# A helical minibinder against a RelE/ParE family toxin

A tryptophan, one residue from the end of the chain, was the most distinctive feature of the site on this target, a bacterial type II toxin-antitoxin system toxin of the RelE/ParE family. Its large ring sat in a C-terminal loop, and the site continued across strands and helices rich in lysine and arginine. The binder had 63 residues and met this surface with two helices.

Target sequence: MADRRPNYKVLPLPIVQKWATKKLSTAQLREGIKLVRQLRFYPAVPDLKIERCGDGLKIDIEHSSIGQQGWLRAVFCVDEKSKTIYVVHLFWKKTNAILVADRVLADQRISALKHALTRGQKPWR

Starting binder sequence: DKAEEIREFMTFYVETQLIQILQVIELAENLEEAIEEIKEVIKDAKEILKENRKKFKKWLKDD

Folding the sequences together gives this model.
Amino acid sequence: MADRRPNYKVLPLPIVQKWATKKLSTAQLREGIKLVRQLRFYPAVPDLKIERCGDGLKIDIEHSSIGQQGWLRAVFCVDEKSKTIYVVHLFWKKTNAILVADRVLADQRISALKHALTRGQKPWR
Amino acid sequence: DKAEEIREFMTFYVETQLIQILQVIELAENLEEAIEEIKEVIKDAKEILKENRKKFKKWLKDD
Repeated sequence: MADRRPNYKVLPLPIVQKWATKKLSTAQLREGIKLVRQLRFYPAVPDLKIERCGDGLKIDIEHSSIGQQGWLRAVFCVDEKSKTIYVVHLFWKKTNAILVADRVLADQRISALKHALTRGQKPWR
Repeated sequence: DKAEEIREFMTFYVETQLIQILQVIELAENLEEAIEEIKEVIKDAKEILKENRKKFKKWLKDD
């Protein structure tokens, strides 16, 4: 029996939730949720390839039934004070390289999130 | 099984809304502010739930 304990709450920003609801098929949404929920066990997530992405961290979300590497890419950051992982950007993986626009958007959201947290304000909008 | 996958989605959805509501309660300066912000969370949650129910209803009928 697996004995991993969750260390973090996982919260996709509302704008990310709305994008996923609008753009993803049911199959993509199911696979995305399974992988994103694994971040509750961060950093004990050996099955996830987590890499730096600007000021944040990223994972690739794959569809096992398709056999392709990474359909989606998720960028997240970690707030140790609240033990919350915020998923700040979700976008289509078109190449192995991250497009500048996606990196810039993710960094902007991380900056705004950190600013709100420093001021004791809710970090999602 | 499709029922279990729907349950997993609903669990994550509920967890997400609870995290937001708890943060509103922690950060609001007074009761009136908390109520207004919780209303906004619920409004957004209803929109997201409505769209995802459509997807799952269609998925249950496919196949």

Every structure and every effect on binding described here was computed, and none was measured. Each design was made from the current lead, initially the starting binder, and compared with it.

## Along the binder's first helix

The first design changed binder phenylalanine 12 to tryptophan. The phenylalanine had rested against target Pro12, Ile33 and Arg37. The predicted effect was strongly negative, and the variant could not be placed on the target with confidence. The space between those residues probably accommodated a single ring better than the bulkier indole.

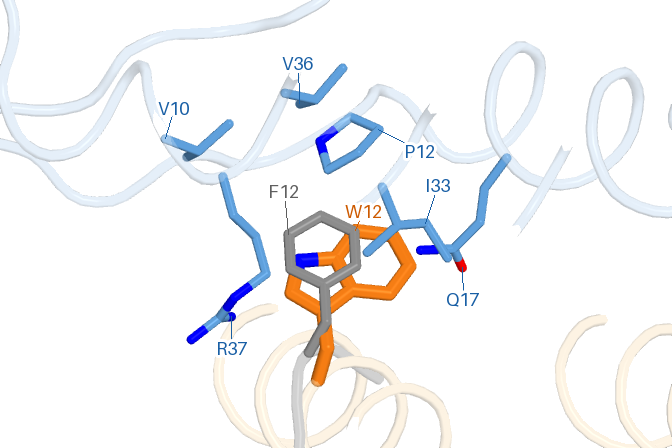
Phenylalanine 12 to tryptophan near target Pro12, Ile33 and Arg37, with the old side chain gray, the new one orange and the target's residues blue. Only one of the repeated predictions is pictured each time, with dashes for its possible hydrogen bonds; the text goes by what most predictions agree on, which may be fewer bonds.

Binder leucine 27 to asparagine altered a residue that lay against Gln121 and Lys122 in the target's tail. This replacement had a negative predicted effect and left the binding arrangement uncertain. Leucine can cover the nonpolar stretches of such long side chains, which a small polar amide would probably do less well.

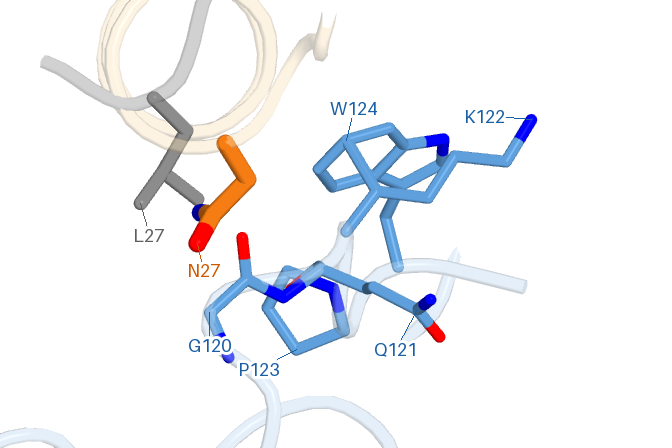
Leucine 27 to asparagine beside target Gly120, Gln121 and Lys122.

Near the binder's N-terminus, glutamate 5 to arginine replaced the salt-bridge partner of target Arg30. The prediction was sharply negative, with no reliable placement of the binder. Reversing the charge likely turned an attraction into a repulsion on an already basic surface.

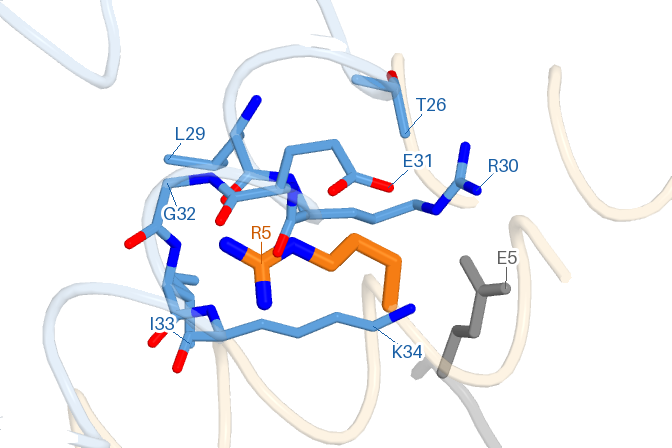
Glutamate 5 to arginine, laid onto the earlier design's pose, near target Arg30 and Lys34.

Binder valine 24 to isoleucine added a carbon to a side chain touching target Trp124. The predicted effect was neutral, so the current lead stayed. Isoleucine kept the tryptophan contact, while binder Glu8 lost touch with target Lys34. Either branched hydrophobic residue apparently served here.

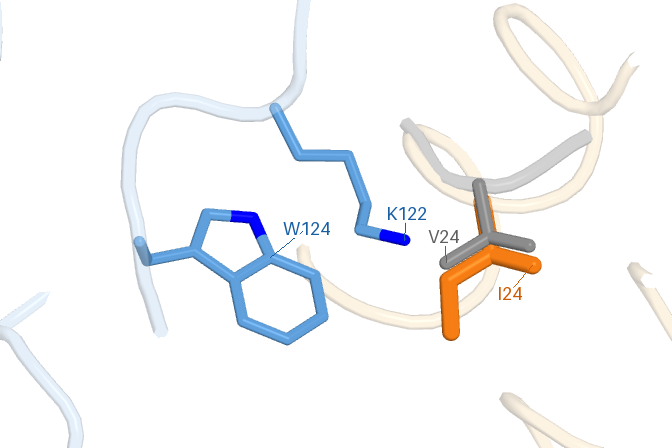
Valine 24 to isoleucine next to target Trp124 and Lys122.

Next came binder glutamine 23 to glutamate, where the amide had hydrogen-bonded to target Tyr86 and Trp124. The effect was predicted to be negative, and no dependable complex emerged. Although similar in shape, glutamate cannot donate a hydrogen bond and is costly to shield from water, which may have outweighed any attraction to the basic target.

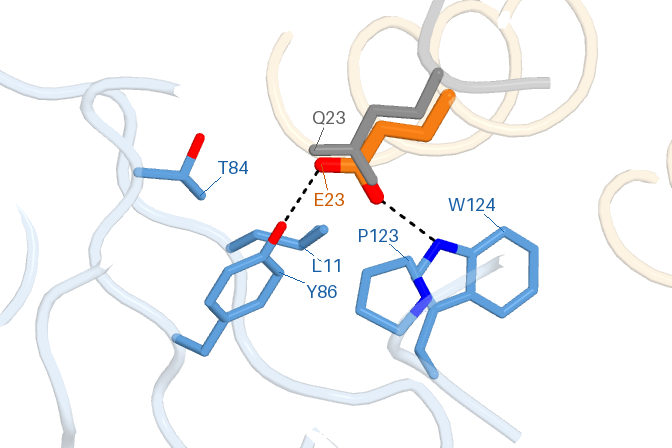
Glutamine 23 to glutamate near target Tyr86 and Trp124.

## The target's helical face

Binder phenylalanine 9 to isoleucine exchanged the ring that met target Leu29 and Ile33 for a branched chain. The predicted effect was positive, and this design became the current lead. Ile9 kept both neighbours and also reached target Arg30. Binder Glu8 moved from target Lys34 to a salt bridge with Arg30, which binder Trp59 no longer touched. Binder Tyr13 gained a hydrogen bond to target Thr21, and binder Lys55 met target Ser25. The smaller hydrophobic residue may have let the helices settle together more comfortably.

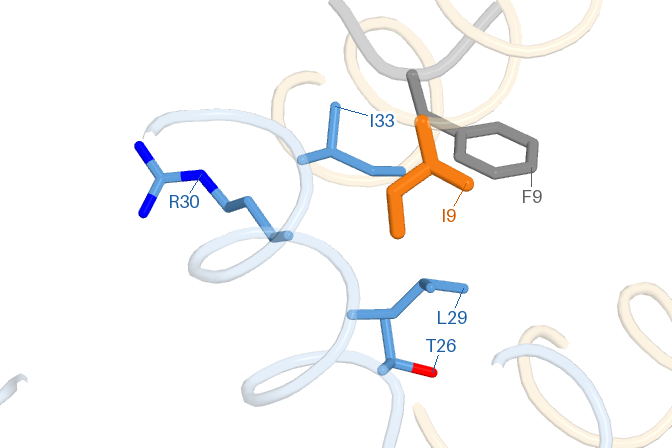
Phenylalanine 9 to isoleucine among target Leu29, Arg30 and Ile33.

The following design combined binder glutamate 5 to isoleucine with glutamate 8 to glutamine. Both acids had formed salt bridges with target Arg30. A large negative effect was predicted, and the binder's position became unclear. Leaving the arginine without these countercharges was the likely cause, though the share of each replacement was unknown.

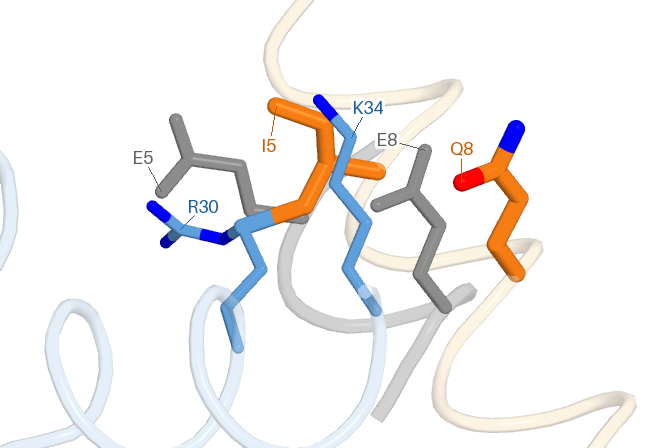
Glutamate 5 to isoleucine and glutamate 8 to glutamine near target Arg30 and Lys34.

Binder tyrosine 13 to phenylalanine was paired with lysine 55 to phenylalanine. Tyr13 had hydrogen-bonded to target Thr21 and touched Leu29; Lys55 had bonded to the backbone of target Thr21 and Leu24 and lain along Ser25 and Thr26. Together they had a strongly negative predicted effect. Phe13 made no lasting contact, Phe55 kept only Thr26, and the bridge from binder Glu8 to target Arg30 disappeared. This end of the target's helix probably needed hydrogen-bond donors, which neither new ring supplied.

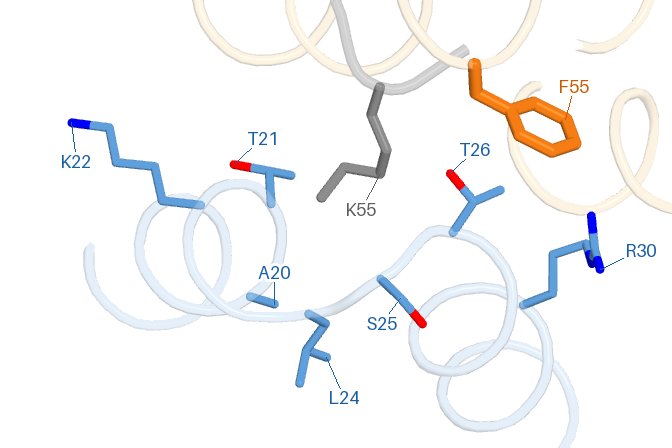
Lysine 55 to phenylalanine near target Thr21, Leu24, Ser25 and Thr26.

Another design carried binder isoleucine 9 to lysine and asparagine 52 to glutamine. Ile9 had nestled among target Leu29, Arg30 and Ile33, whereas Asn52 only grazed Thr21 and Leu29. For this pair the predicted effect was heavily negative, and no trustworthy arrangement was found. A positive charge between hydrophobic residues and beside an arginine seemed the likelier problem, but it was not tested alone.

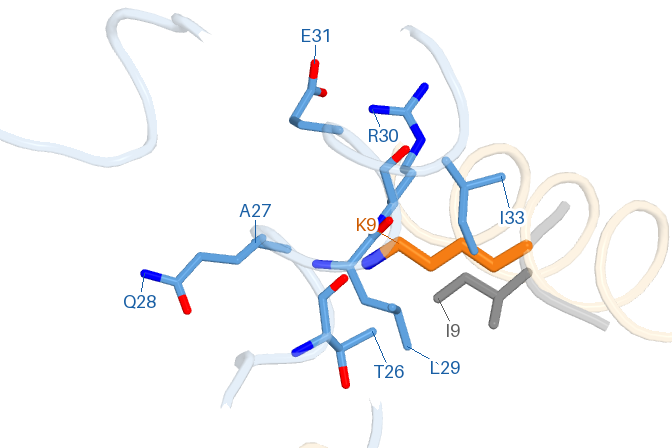
Isoleucine 9 to lysine, laid onto the earlier design's pose, near target Leu29, Arg30 and Ile33.

## From the target's tail across its strands and helices

Binder glutamate 37 to asparagine came with tryptophan 59 to proline. The glutamate had leaned on target Lys122, and the tryptophan on Thr26 and Ala27. The predicted effect was negative. Asn37 only brushed the lysine and Pro59 had no consistent partner, although binder Gln23 gained a hydrogen bond to target Thr84. Losing an acid beside the basic tail could have mattered, as could trading a broad ring for helix-breaking proline.

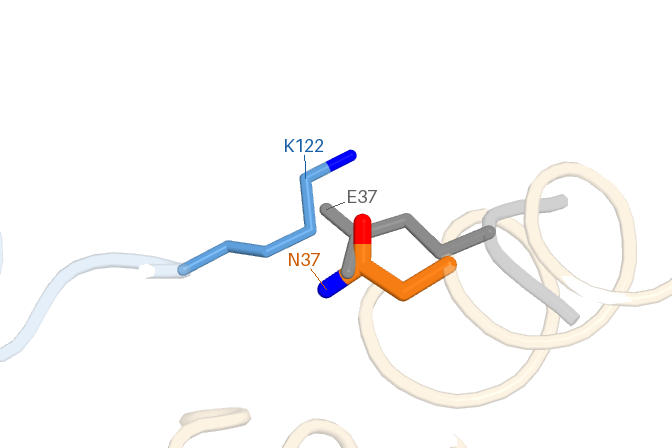
Glutamate 37 to asparagine beside target Lys122.

Binder glutamine 20 to valine was tried with glutamate 40 to serine. Gln20 had lain against target Leu11 and Trp124, while Glu40 had no regular contact. The predicted effect proved strongly negative, leaving the complex poorly defined. Valine may have been too short to span the two target residues, and both new residues favor helices less than those they replaced.

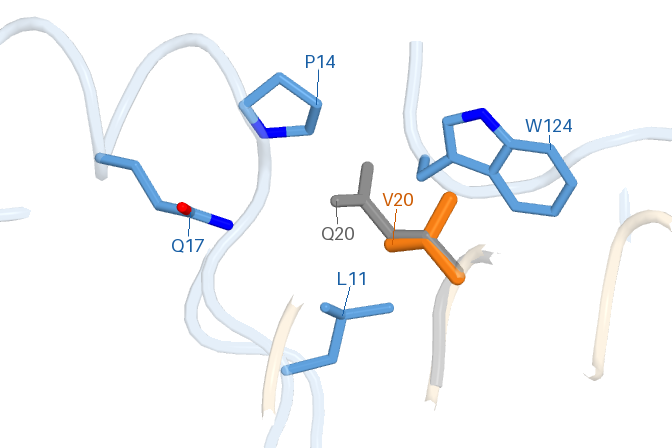
Glutamine 20 to valine near target Leu11, Pro14 and Trp124.

The next replacements were binder glutamate 8 to serine and phenylalanine 12 to valine. They removed a salt-bridge partner of target Arg30 and the ring against Pro12, Ile33 and Arg37. The prediction was negative by a wide margin, and the binder found no convincing position. If valine underfilled the space that tryptophan had seemed to crowd, phenylalanine was about the size needed, though the lost acid could also have contributed.

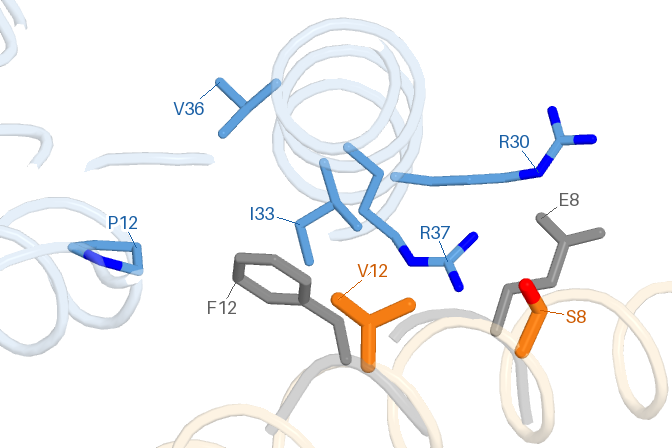
Phenylalanine 12 to valine and glutamate 8 to serine, laid onto the earlier design's pose, near target Pro12, Arg30, Ile33 and Arg37.

Binder glutamate 8 to histidine was combined with isoleucine 19 to asparagine. Glu8 had paired with target Arg30, and Ile19 had covered Lys9 and Leu11 on a target strand. A negative effect was predicted. Both new residues kept those neighbours, but the salt bridge was gone, binder Thr16 left target Leu11, and binder Leu27 shifted from target Lys122 to Gly120. Touching the same residues was apparently not enough without the matching charge or nonpolar surface.

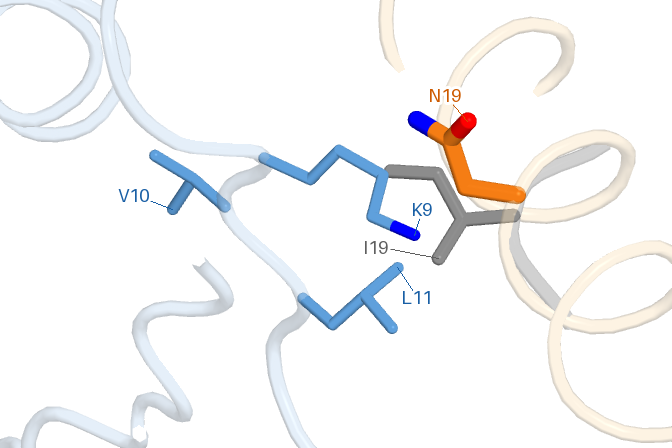
Isoleucine 19 to asparagine beside target Lys9, Val10 and Leu11.

One design joined binder glutamine 20 to phenylalanine with glutamate 51 to lysine. The glutamine had touched target Leu11 and Trp124, and the glutamate Thr21. Their predicted effect was large and negative. Phe20 kept its neighbours and added target Pro14, and Lys51 stayed on Thr21, but binder Tyr13 lost its hydrogen bond to that threonine. The contacts explained little of so large a drop; a rigid ring at position 20 or a positive charge near target Lys22 might have been responsible.

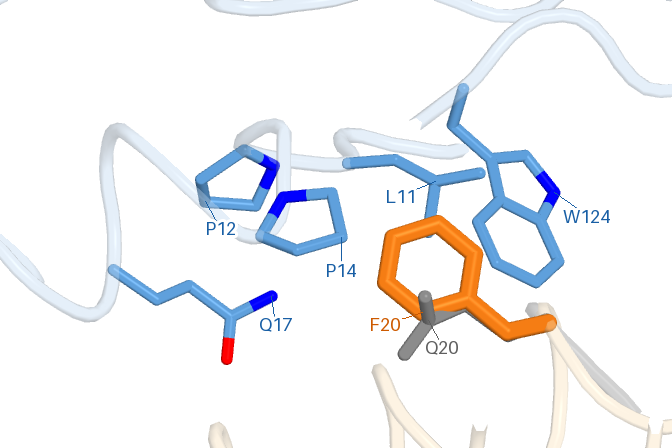
Glutamine 20 to phenylalanine among target Leu11, Pro14 and Trp124.

Binder glutamine 20 to arginine was made alongside glutamate 37 to aspartate. Gln20 again started against target Leu11 and Trp124, and Glu37 against Lys122. The predicted effect was positive, and the current lead took on both replacements. Arg20 touched target Leu11, Pro14 and Trp124, while Asp37 formed salt bridges with Lys122 and Arg125 and also met Trp124. Binder Tyr13 and Thr16 both engaged target Gln17. Phenylalanine had reached Pro14 too, so that contact alone was an unlikely explanation. Arginine's flexibility and the shorter acid's pairing with the tail were both plausible, and could not be separated.

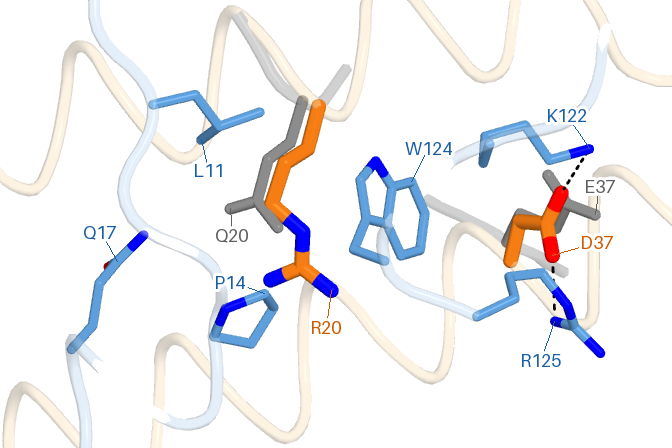
Glutamine 20 to arginine and glutamate 37 to aspartate with target Leu11, Pro14, Lys122, Trp124 and Arg125.

## The centre of the interface and its edges

Binder glutamate 5 to aspartate and threonine 16 to serine each trimmed away a carbon. Glu5 had bridged to target Arg30; Thr16 had touched Leu11 and hydrogen-bonded to target Gln17. A positive effect was predicted, making this design the current lead. Asp5 preserved the salt bridge, and Ser16 only skimmed target Leu11, Pro12 and Gln17. Binder Tyr13 gained a hydrogen bond to the backbone of target Gln17, and binder Lys55 touched target Ser25. The smaller residues perhaps allowed a closer fit nearby, since neither gained a contact of substance itself.

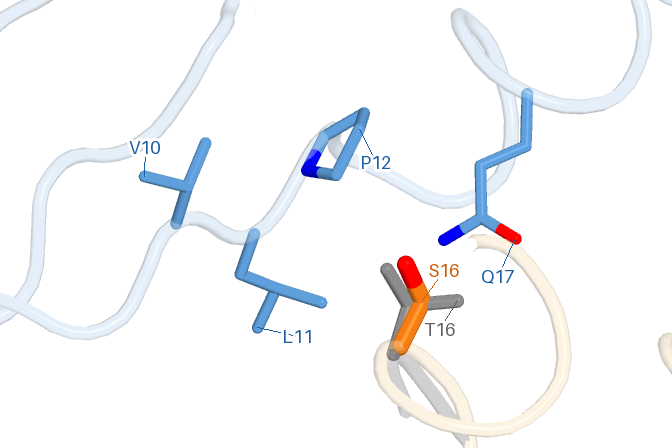
Threonine 16 to serine near target Leu11, Pro12 and Gln17.

Binder leucine 22 to glutamate changed a residue with no steady partner on the target. The predicted effect was strongly negative. Glu22 had no partner either. Binder Arg20 gained hydrogen bonds to target Gln17 and the Pro12 backbone, but binder Tyr13 and Gln17 lost theirs to target Gln17, and binder Glu33 lost a salt bridge to target Lys122. The cause was probably indirect, perhaps because the leucine supported the binder's own fold.

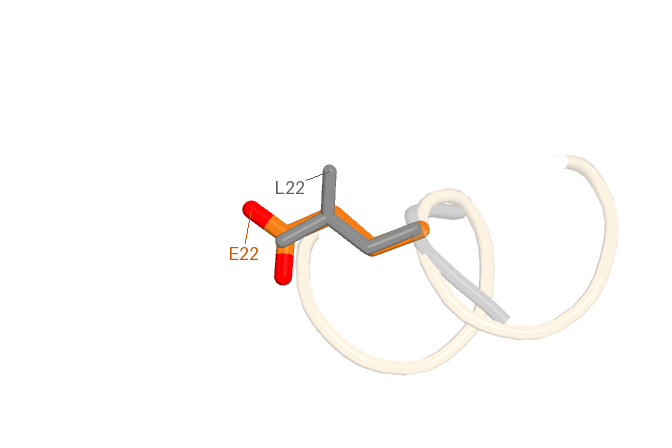
Leucine 22 to glutamate, with no target residue close enough to be drawn.

Binder leucine 27 to aspartate was accompanied by aspartate 44 to glycine. Leu27 had lain against target Gly120 and Lys122, and Asp44 had formed a salt bridge with Lys18. Here the predicted effect was steeply negative. Neither new residue held on to the target. Binder Tyr13 lost its hydrogen bonds and binder Glu33 its salt bridge, despite new hydrogen bonds from binder Ser16 and Arg20. As with asparagine, a short polar group seemed a poor substitute for Leu27, while glycine removed a countercharge and may have loosened the second helix.

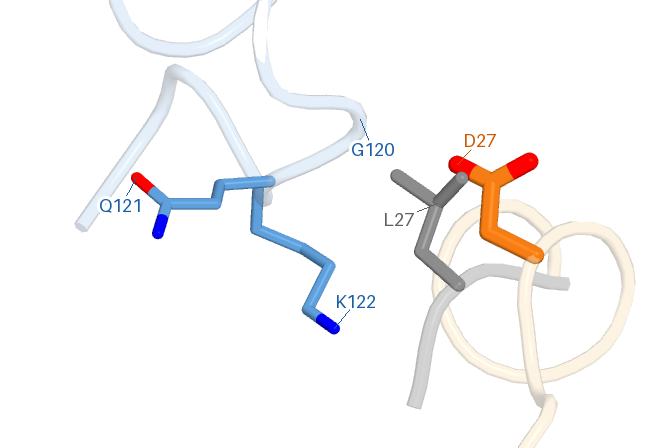
Leucine 27 to aspartate near target Gly120, Gln121 and Lys122.

## What this target wants from a binder

The best design overall carried phenylalanine 9 to isoleucine, glutamine 20 to arginine, glutamate 37 to aspartate, glutamate 5 to aspartate and threonine 16 to serine. Its predicted binding was far better than that of the starting binder, and its interface was modelled with confidence.

Final binder sequence: DKAEDIREIMTFYVESQLIRILQVIELAENLEEAIEDIKEVIKDAKEILKENRKKFKKWLKDD

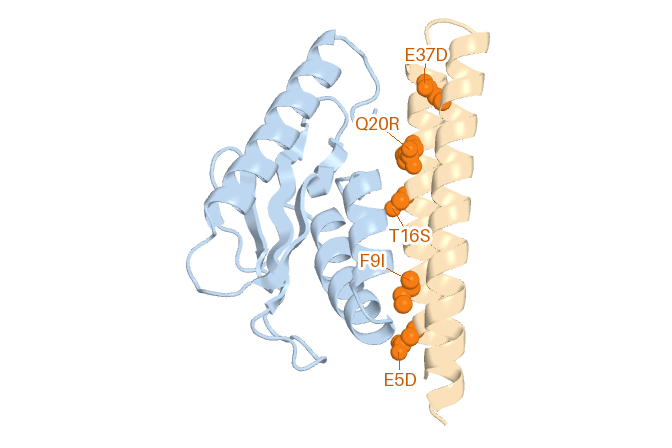
The whole final complex, with the target pale blue, the binder pale orange and the side chains that differ from the start as orange spheres.

The predictions favored hydrophobic side chains of well-matched size: binder Ile9 against target Leu29 and Ile33, Phe12 between Pro12, Ile33 and Arg37, and Leu27 against the tail. Target Trp124 was best surrounded by a neutral amide at binder position 23, valine or isoleucine at 24 and, on evidence from paired replacements only, arginine at 20.

Around these, the predictions favored acids facing the target's basic residues. In the final model, binder Asp5 met target Arg30, Glu15 met Arg37, Glu33 and Asp37 met the basic tail, and Asp44 and Glu47 met Lys18, though not all were tested. Hydrogen-bond donors at binder positions 13 and 55 suited the region around target Thr21, and serine was accommodated at 16.

The predictions disfavored positive charge facing target Arg30, a larger ring at binder position 12, short polar residues at 27 and an acid at 23. Designs that put proline or glycine into the second helix also fared poorly. Negative charge was favored only in suitable places: even away from the target, binder position 22 did far better as leucine than as glutamate.